# Substitutions in a minibinder against thioredoxin

The target was thioredoxin from Arthrobacter subterraneus.

Target sequence: MLIQYLDVEGPNSGPIYSYLRVLERDFGENLSFAVRHLPSTEDAWAAAAALEAASKQGRFLDFLAALEDNRSDPVAAGSRANTSIHQRQREIARDLGLDLARFDADVADPRTMQQVEADRTEAHRAGVERGSTFFLLDGKSRQVTSFDGFREQVADAVRPTPNGATRHPVGDDRPQH

Starting binder sequence: EEEEEEEESEESRFDDFSDAELLRLIRRGARRLENSPDMTKEEIALEIEFLKMLLRVLRRRAAAAAEEE

A model of the two together, with the target as the first chain:
Amino acid sequence: MLIQYLDVEGPNSGPIYSYLRVLERDFGENLSFAVRHLPSTEDAWAAAAALEAASKQGRFLDFLAALEDNRSDPVAAGSRANTSIHQRQREIARDLGLDLARFDADVADPRTMQQVEADRTEAHRAGVERGSTFFLLDGKSRQVTSFDGFREQVADAVRPTPNGATRHPVGDDRPQH
Amino acid sequence: EEEEEEEESEESRFDDFSDAELLRLIRRGARRLENSPDMTKEEIALEIEFLKMLLRVLRRRAAAAAEEE
């Protein structure tokens, strides 16, 4: 099991997320991949809640990609001066065709933030201090320091052992959390 | 020899990404480098490594297209 800790506002989050999808394609039959929240800023906490709401409608990955596009776009930066973070996230939900009433209700649901806080508590208990570059691999904290090293650690983890249990791949994460 | 095979494998890793998607990822990375003063040297190096990887894929695709003409 590989658990990547997501901080949308954190450094390297975009590259690591993109590369995690490459690793999931290449190794997902032999290793379970999951994303958990470890937000560092108020904006990242808001993004985590919105991602959980999108996840309940099966659109976690699409919503995350749209957040990355919005964060990096200078035109969107000008528009952000006149709109709240919630309004911008609701616009992403609309563009993706989500049920907006459900989205708003799920974002406001206290259980959504309880889930994000549970992920943060799990991360801290496992010794993970920052999202984005840190991950758990079979319960052990690791850091991405190069993409070749990241891939090598994953490849080493999928090698069969005489006593090793077969791991069932998980294509999309979070619904089973 | 292994390095050449790794580079070819690296290119196939991104087969699902169009040139437009790779360019979008490159532009995002450039903007992050410009707009993230709090990144450590290690974090900057990781961003640059990713951009170089994407650029190598695009360069190889461009060379392959030129050979077809």
């Amino acid at each position: 099991m590989l658990i990547q800790y997501l901080d949308v506002e954190g450094p390297n989050s975009g590259p690591i997320y993109s590369y995690l999808r490459v690793l999931e394609r290449d190794f997902g039959e032999n290793l379970s991949f999951a994303v958990r929240h470890l937000p560092s800023t108020e904006d990242a906490w808001a993004a985590a809640a919105a991602l959980e709401a999108a996840s309940k409608q099966g659109r976690f990955l699409d919503f995350l990609a749209a957040l990355e596009d919005n964060r990096s776009d200078p035109v969107a930066a000008g528009s952000r001066a006149n709109t709240s973070i919630h309004q911008r996230q609701r616009e992403i939900a609309r563009d993706l065709g989500l049920d907006l009433a459900r989205f708003d209700a799920d974002v406001a649901d206290p259980r959504t933030m309880q889930q994000v806080e549970a992920d943060r508590t799990e991360a801290h208990r496992a010794g993970v201090e920052r999202g984005s570059t840190f991950f758990l691999l079979d319960g052990k904290s690791r850091q991405v320091t190069s993409f070749d090293g990241f891939r090598e650690q994953v490849a080493d983890a999928v090698r069969p052992t005489p006593n090793g249990a077969t791991r069932h791949p998980v294509g999309d994460d979070r619904p089973q959390h | 020899e292994e390095e050449e095979e790794e580079e070819e494998s690296e290119e196939s890793r991104f087969d699902d990404f169009s040139d437009a998607e790779l360019l979008r990822l490159i532009r995002r990375g450039a903007r992050r480098l410009e707009n993230s003063p709090d990144m450590t040297k290690e974090e900057i190096a990781l961003e640059i490594e990713f951009l170089k990887m994407l650029l190598r894929v695009l360069r190889r695709r461009a060379a392959a297209a030129a050979e077809e003409e």

Every structure and effect described here came from a computer prediction of the interface, not from measurement.

The first trial made the substitution F14Y, and the result was expected to be a much weaker binder than its parent, the starting design. Phe14, in the binder's first helix, rested against the target's Val22. Tyrosine kept that contact and added Tyr19, but binder Arg31 lost its hydrogen bond to the backbone of target Ser72, and binder Arg32 left target Pro15. Accommodating the hydroxyl may have shifted the binder.

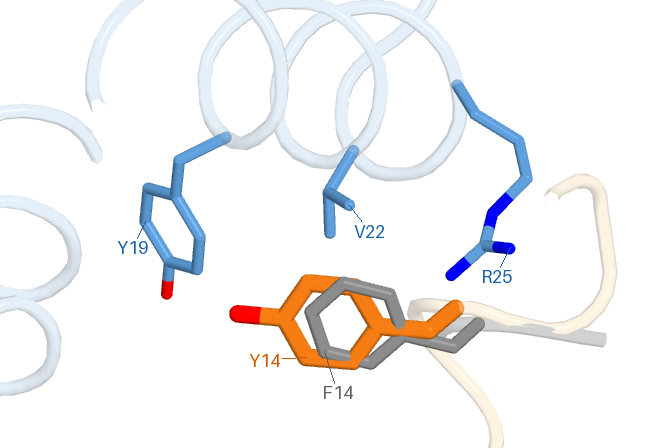
F14Y, with the old side chain in gray, the new one in orange, and target Tyr19, Val22 and Arg25 in blue. These views use one predicted model apiece and draw its polar contacts as dashes; some don't hold up in repeat predictions, and the text doesn't count them.

With L46H, too, a much weaker binder was expected. Leu46, in the third helix, nestled among the target's Asn12, Val144, Ser146 and Phe147. The variant could not be placed reliably, perhaps because a polar ring suited this partly hydrophobic site poorly.

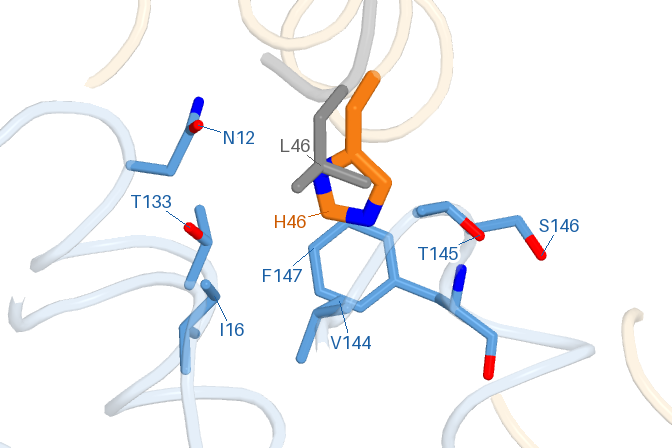
L46H laid onto the parent's pose, with target Asn12, Val144, Ser146 and Phe147.

Combining R28Y with L46I was expected to give a far weaker binder. Arg28, in the second helix, had touched target Glu68 and formed a salt bridge with Asp69. Tyrosine removed the charge, while isoleucine moved the branch in side chain 46 toward the backbone. The binding arrangement became uncertain, and either change could have been responsible.

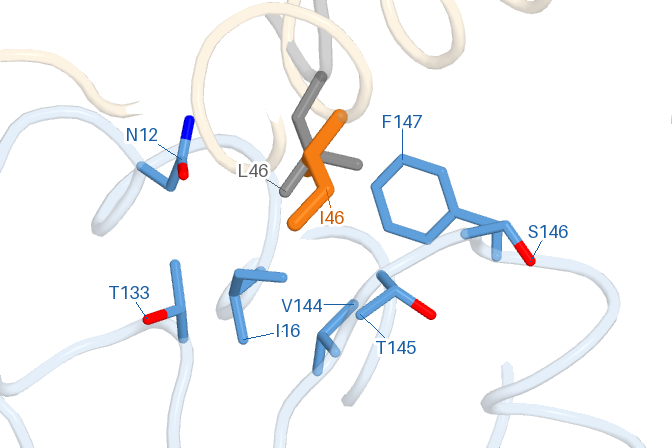
L46I with target Asn12, Val144, Ser146 and Phe147.

The F17L variant was expected to be a weaker binder. Phe17, in the loop after the first helix, only grazed the target's Ser18 and Val22, and leucine made no consistent contact. The larger ring may have reached the target better or supported the loop.

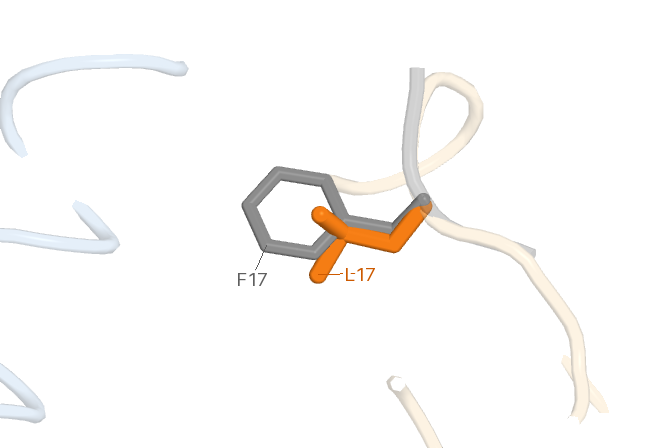
F17L, with the parent laid onto the new pose and no target residue close enough to draw.

Next came F50I, expected to be a much weaker binder. Phe50, one turn along from Leu46, lay against target Pro15, Ser18 and Phe147. With isoleucine, no dependable complex emerged, suggesting that a smaller aliphatic group could not replace the broad aromatic face.

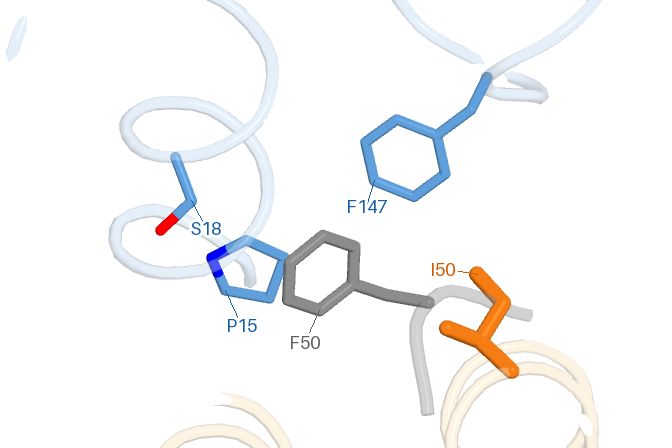
F50I laid onto the parent's pose, with target Pro15, Ser18 and Phe147.

Together, R31K and E47K were expected to make a weaker binder. In the second helix, Lys31 touched target Ser72 and Pro74 but lacked arginine's hydrogen bond to the Ser72 backbone. In the third, Lys47 exchanged glutamate's hydrogen bond to target Asn12 for one to the Pro11 backbone. Binder Arg32 also moved from target Pro15 toward the similarly charged Arg71. Any of these changes might have contributed.

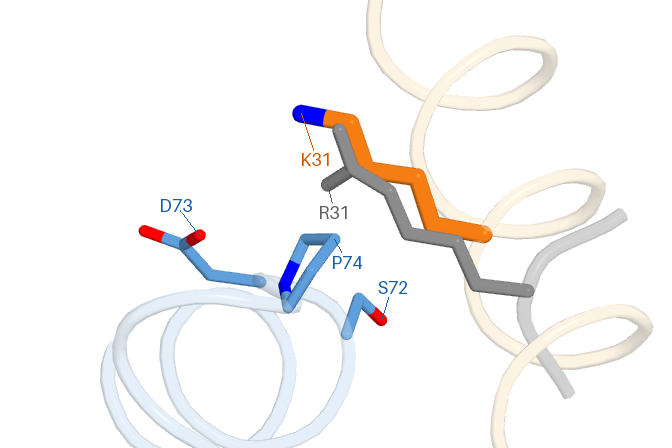
R31K with target Ser72, Asp73 and Pro74.

For L46N with F50L, the expectation was a far weaker binder. Both original side chains had met target Phe147, and the variant had no well-defined position on the target. Making one polar and the other smaller probably eroded their shared hydrophobic patch.

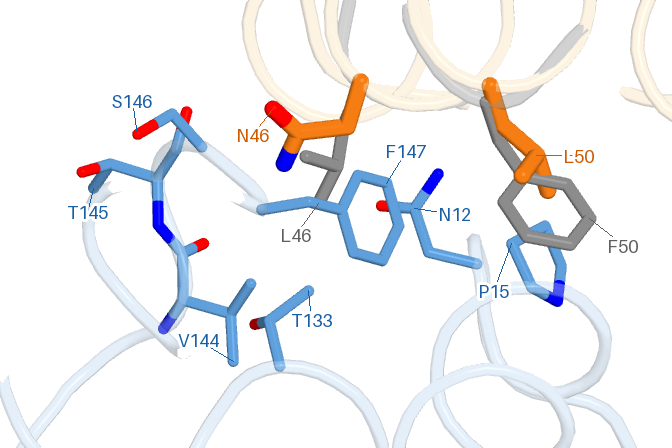
L46N and F50L laid onto the parent's pose, with target Asn12, Pro15, Val144 and Phe147.

F17K was expected to produce a much weaker binder. Like leucine, lysine did not maintain Phe17's light touch on the target, and binder Arg28 also lost contact with target Glu68. Since lysine fared worse than leucine, hydrophobic character may have mattered in this loop, though the contacts explained little.

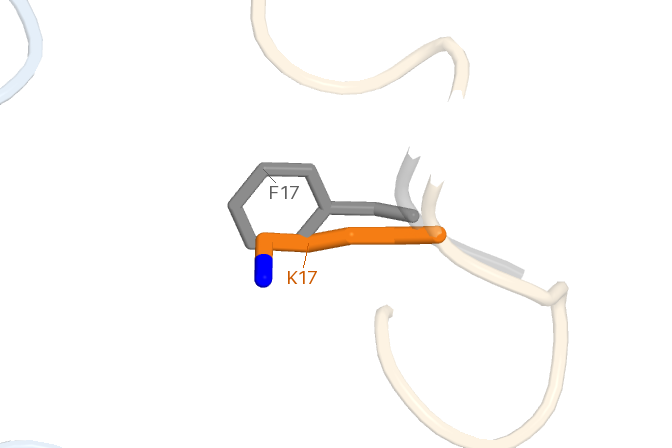
F17K, with the parent laid onto the new pose and no target residue near enough to show.

A variant carrying F14L and L46F was expected to be a far weaker binder. It removed a ring beside target Val22 and added one near Val144 and Phe147. Its placement was too uncertain to distinguish lost packing at one site from crowding at the other.

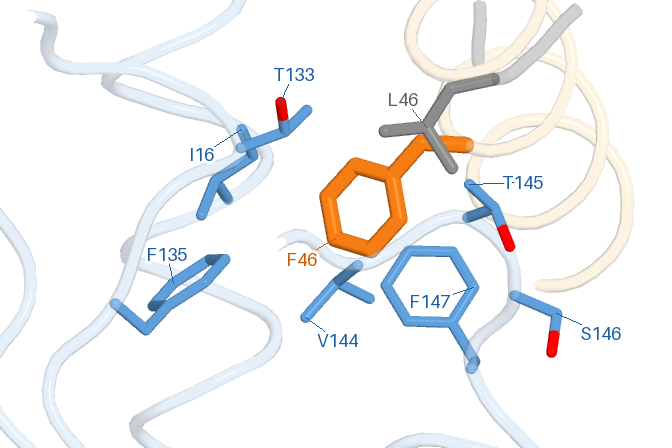
L46F with target Ile16, Val144, Ser146 and Phe147.

Pairing F14L with E43D was also expected to yield a much weaker binder. Glu43, in the third helix, had touched target Pro11, made a backbone hydrogen bond to Asn12 and formed a salt bridge with Arg130. Aspartate kept the charge with less reach, but no trustworthy structure resulted, and F14L alone might have explained the loss.

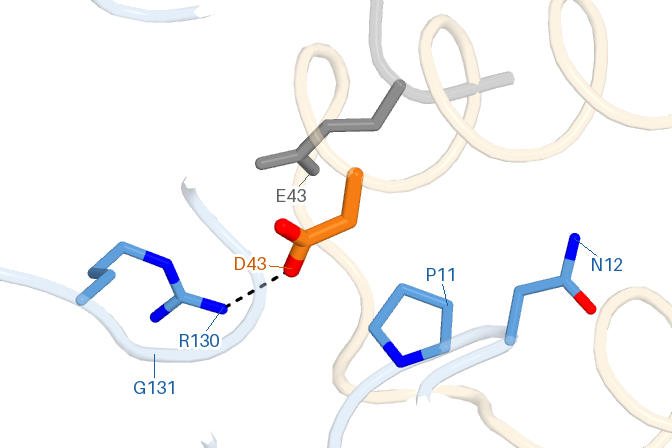
E43D with target Pro11, Asn12 and Arg130.

R28E and L46M gave a design expected to be a much weaker binder, so the starting design remained the parent. Glutamate could have been repelled by target Glu68 and Asp69, and flexible methionine might have filled leucine's site less snugly. Without a reliable complex, both explanations stayed tentative.

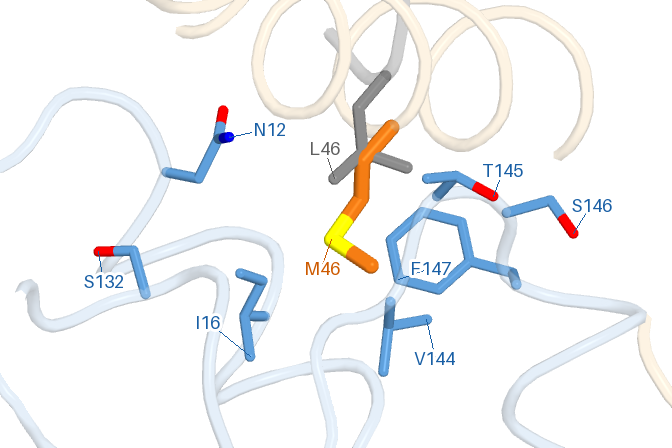
L46M with target Asn12, Val144, Ser146 and Phe147.

E1S was expected to give a stronger binder, and this variant became the parent. Neither residue at the binder's N-terminus made lasting contact with the target. Elsewhere, binder Phe14 gained target Tyr19, binder Arg32 moved from target Pro15 toward Arg71, and binder Glu43 lost its salt bridge. These shifts did not clearly explain the gain.

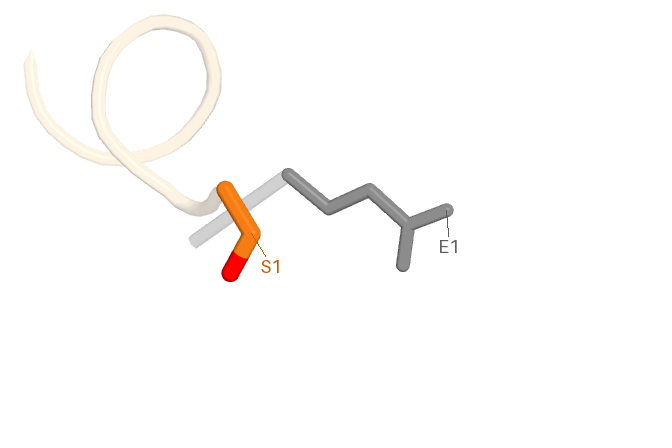
E1S, with no target residue close enough to draw.

Adding D15S and R28N made a design expected to be a stronger binder still, and both were carried forward. Loop position 15 only brushed target Arg25, before and after. In the parent, Arg28 had formed salt bridges with target Glu68 and Asp69, whereas Asn28 hydrogen-bonded to Asp69 and touched Ser72. Binder Arg32 returned to target Pro15, away from Arg71. A compact polar group may have suited position 28, but neither substitution was tested alone.

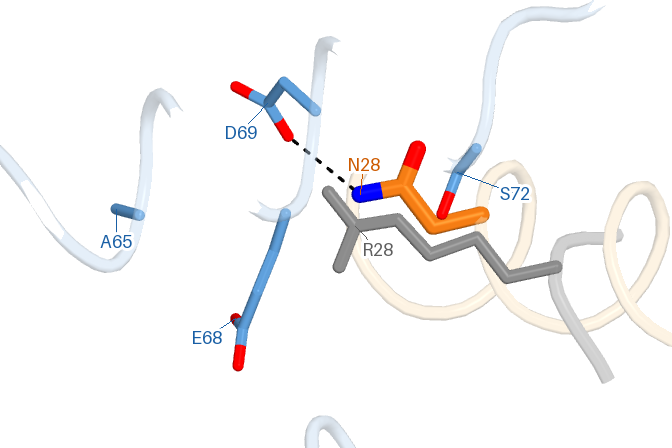
R28N with target Ala65, Glu68, Asp69 and Ser72.

With R13Q, the binder was expected to be about as strong as the parent, which was retained. Arg13, in the first helix, lay against target Val22 and the similarly charged Arg151. Glutamine kept both contacts without the charge, adding a hydrogen bond to target Tyr19 and a backbone one to Arg25. Binder Phe17 lost target Ser18, possibly offsetting those gains.

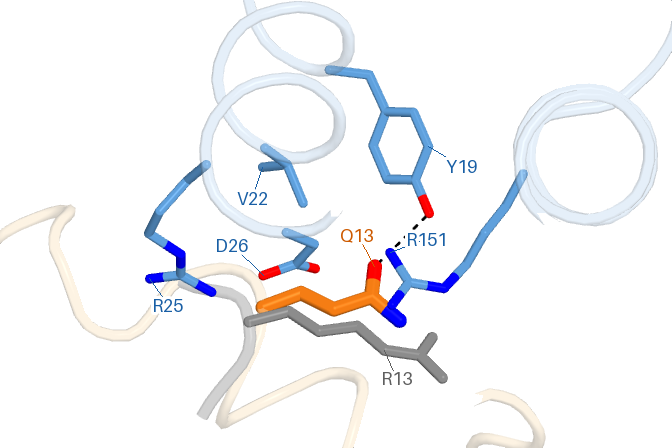
R13Q with target Tyr19, Val22, Arg25 and Arg151.

F50L on its own was expected to make a much weaker binder. Leucine still met target Pro15, Ser18 and Phe147, but missed Tyr19, which Phe50 reached in this parent. Despite new contacts elsewhere, binder Phe14 also lost target Tyr19, binder Phe17 lost target Val22, and binder Glu43 lost its backbone hydrogen bond. As with isoleucine, removing the ring seemed to unsettle the wider interface.

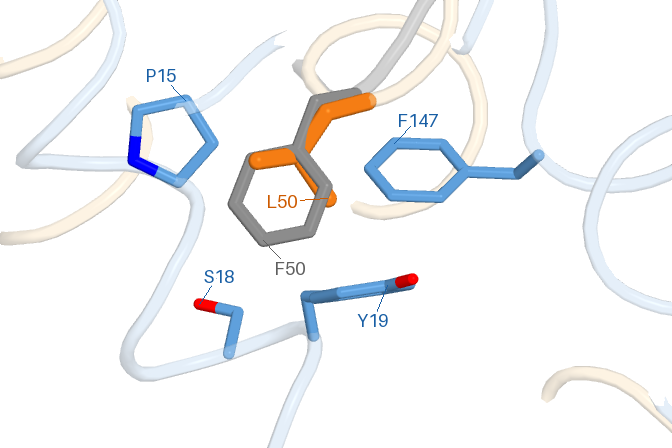
F50L with target Pro15, Ser18, Tyr19 and Phe147.

R13Q with E47Q left the expected binding strength essentially unchanged, and neither was kept. Gln13 repeated its earlier contacts, while Gln47 gave up the hydrogen bond to target Asn12 and only skimmed the surface. Binder Arg32 left target Pro15, approached Arg71 and hydrogen-bonded to the backbones of Gly10 and Pro11. Gains and losses may have balanced.

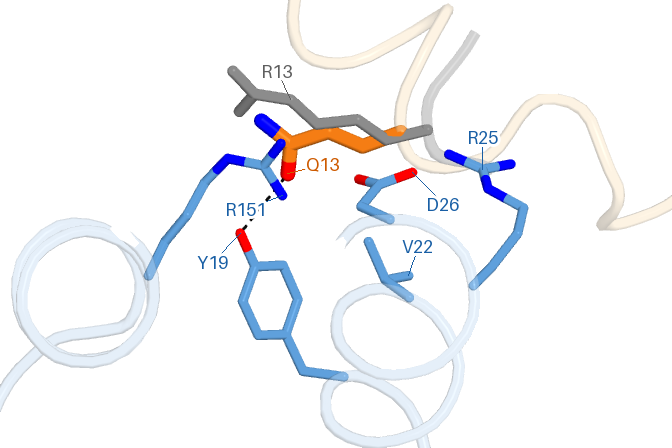
R13Q with target Tyr19, Val22, Arg25, Asp26 and Arg151.

The R32M variant was expected to be neither a stronger nor a weaker binder, and the parent stayed. In the second helix, methionine traded arginine's contact with target Pro15 for Arg71 and Ser72, while binder Asn28 gained a hydrogen bond to that serine. The position apparently tolerated either long side chain.

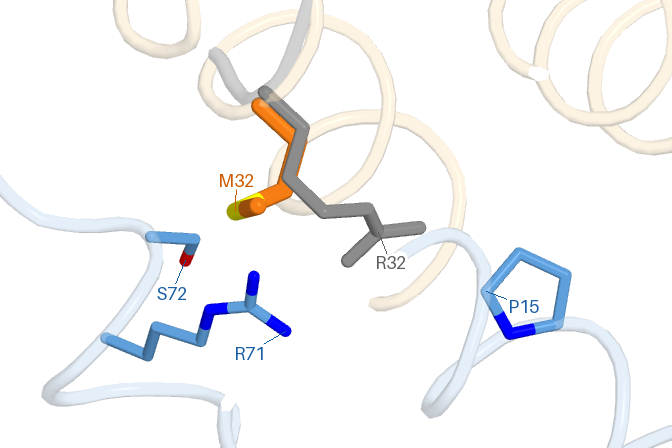
R32M with target Pro15, Arg71 and Ser72.

The best design overall carried E1S, D15S and R28N. Its interface was predicted with confidence, and it was expected to be a much stronger binder than the starting design.

Final binder sequence: SEEEEEEESEESRFSDFSDAELLRLIRNGARRLENSPDMTKEEIALEIEFLKMLLRVLRRRAAAAAEEE

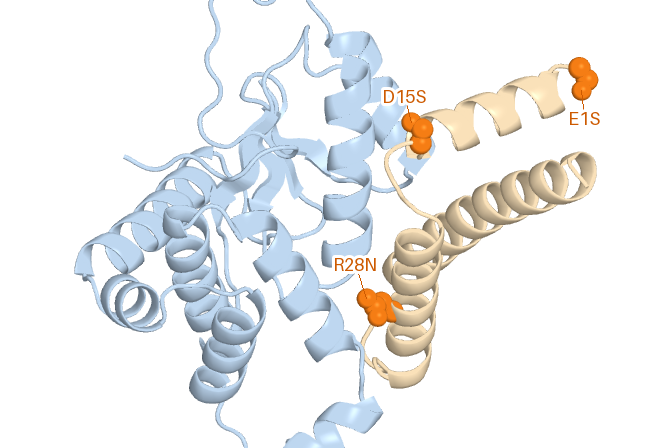
The final complex, with the target in pale blue, the binder in pale orange and the side chains that differ from the start as orange spheres.

Against this target, the predictions favored a closely fitted hydrophobic center: binder Leu46 beside target Val144 and Phe147, and binder Phe50 spanning target Pro15, Ser18, Tyr19 and Phe147. Binder Glu49 and Met53, never varied, also met Phe147. Phenylalanines at binder positions 14 and 17 extended the patch over target Val22.

Around that center, the predictions favored a polar rim, with binder Arg24 and Asn28 at target Asp69, binder Arg31 at target Asp73, and binder Glu21 at target Arg21. They tolerated glutamine at binder position 13 and methionine at 32. They disfavored aliphatic replacements for Phe50, tyrosine at 14, leucine or lysine at 17, lysines at 31 and 47 together, and every variant that replaced Leu46, although only histidine was tested there alone.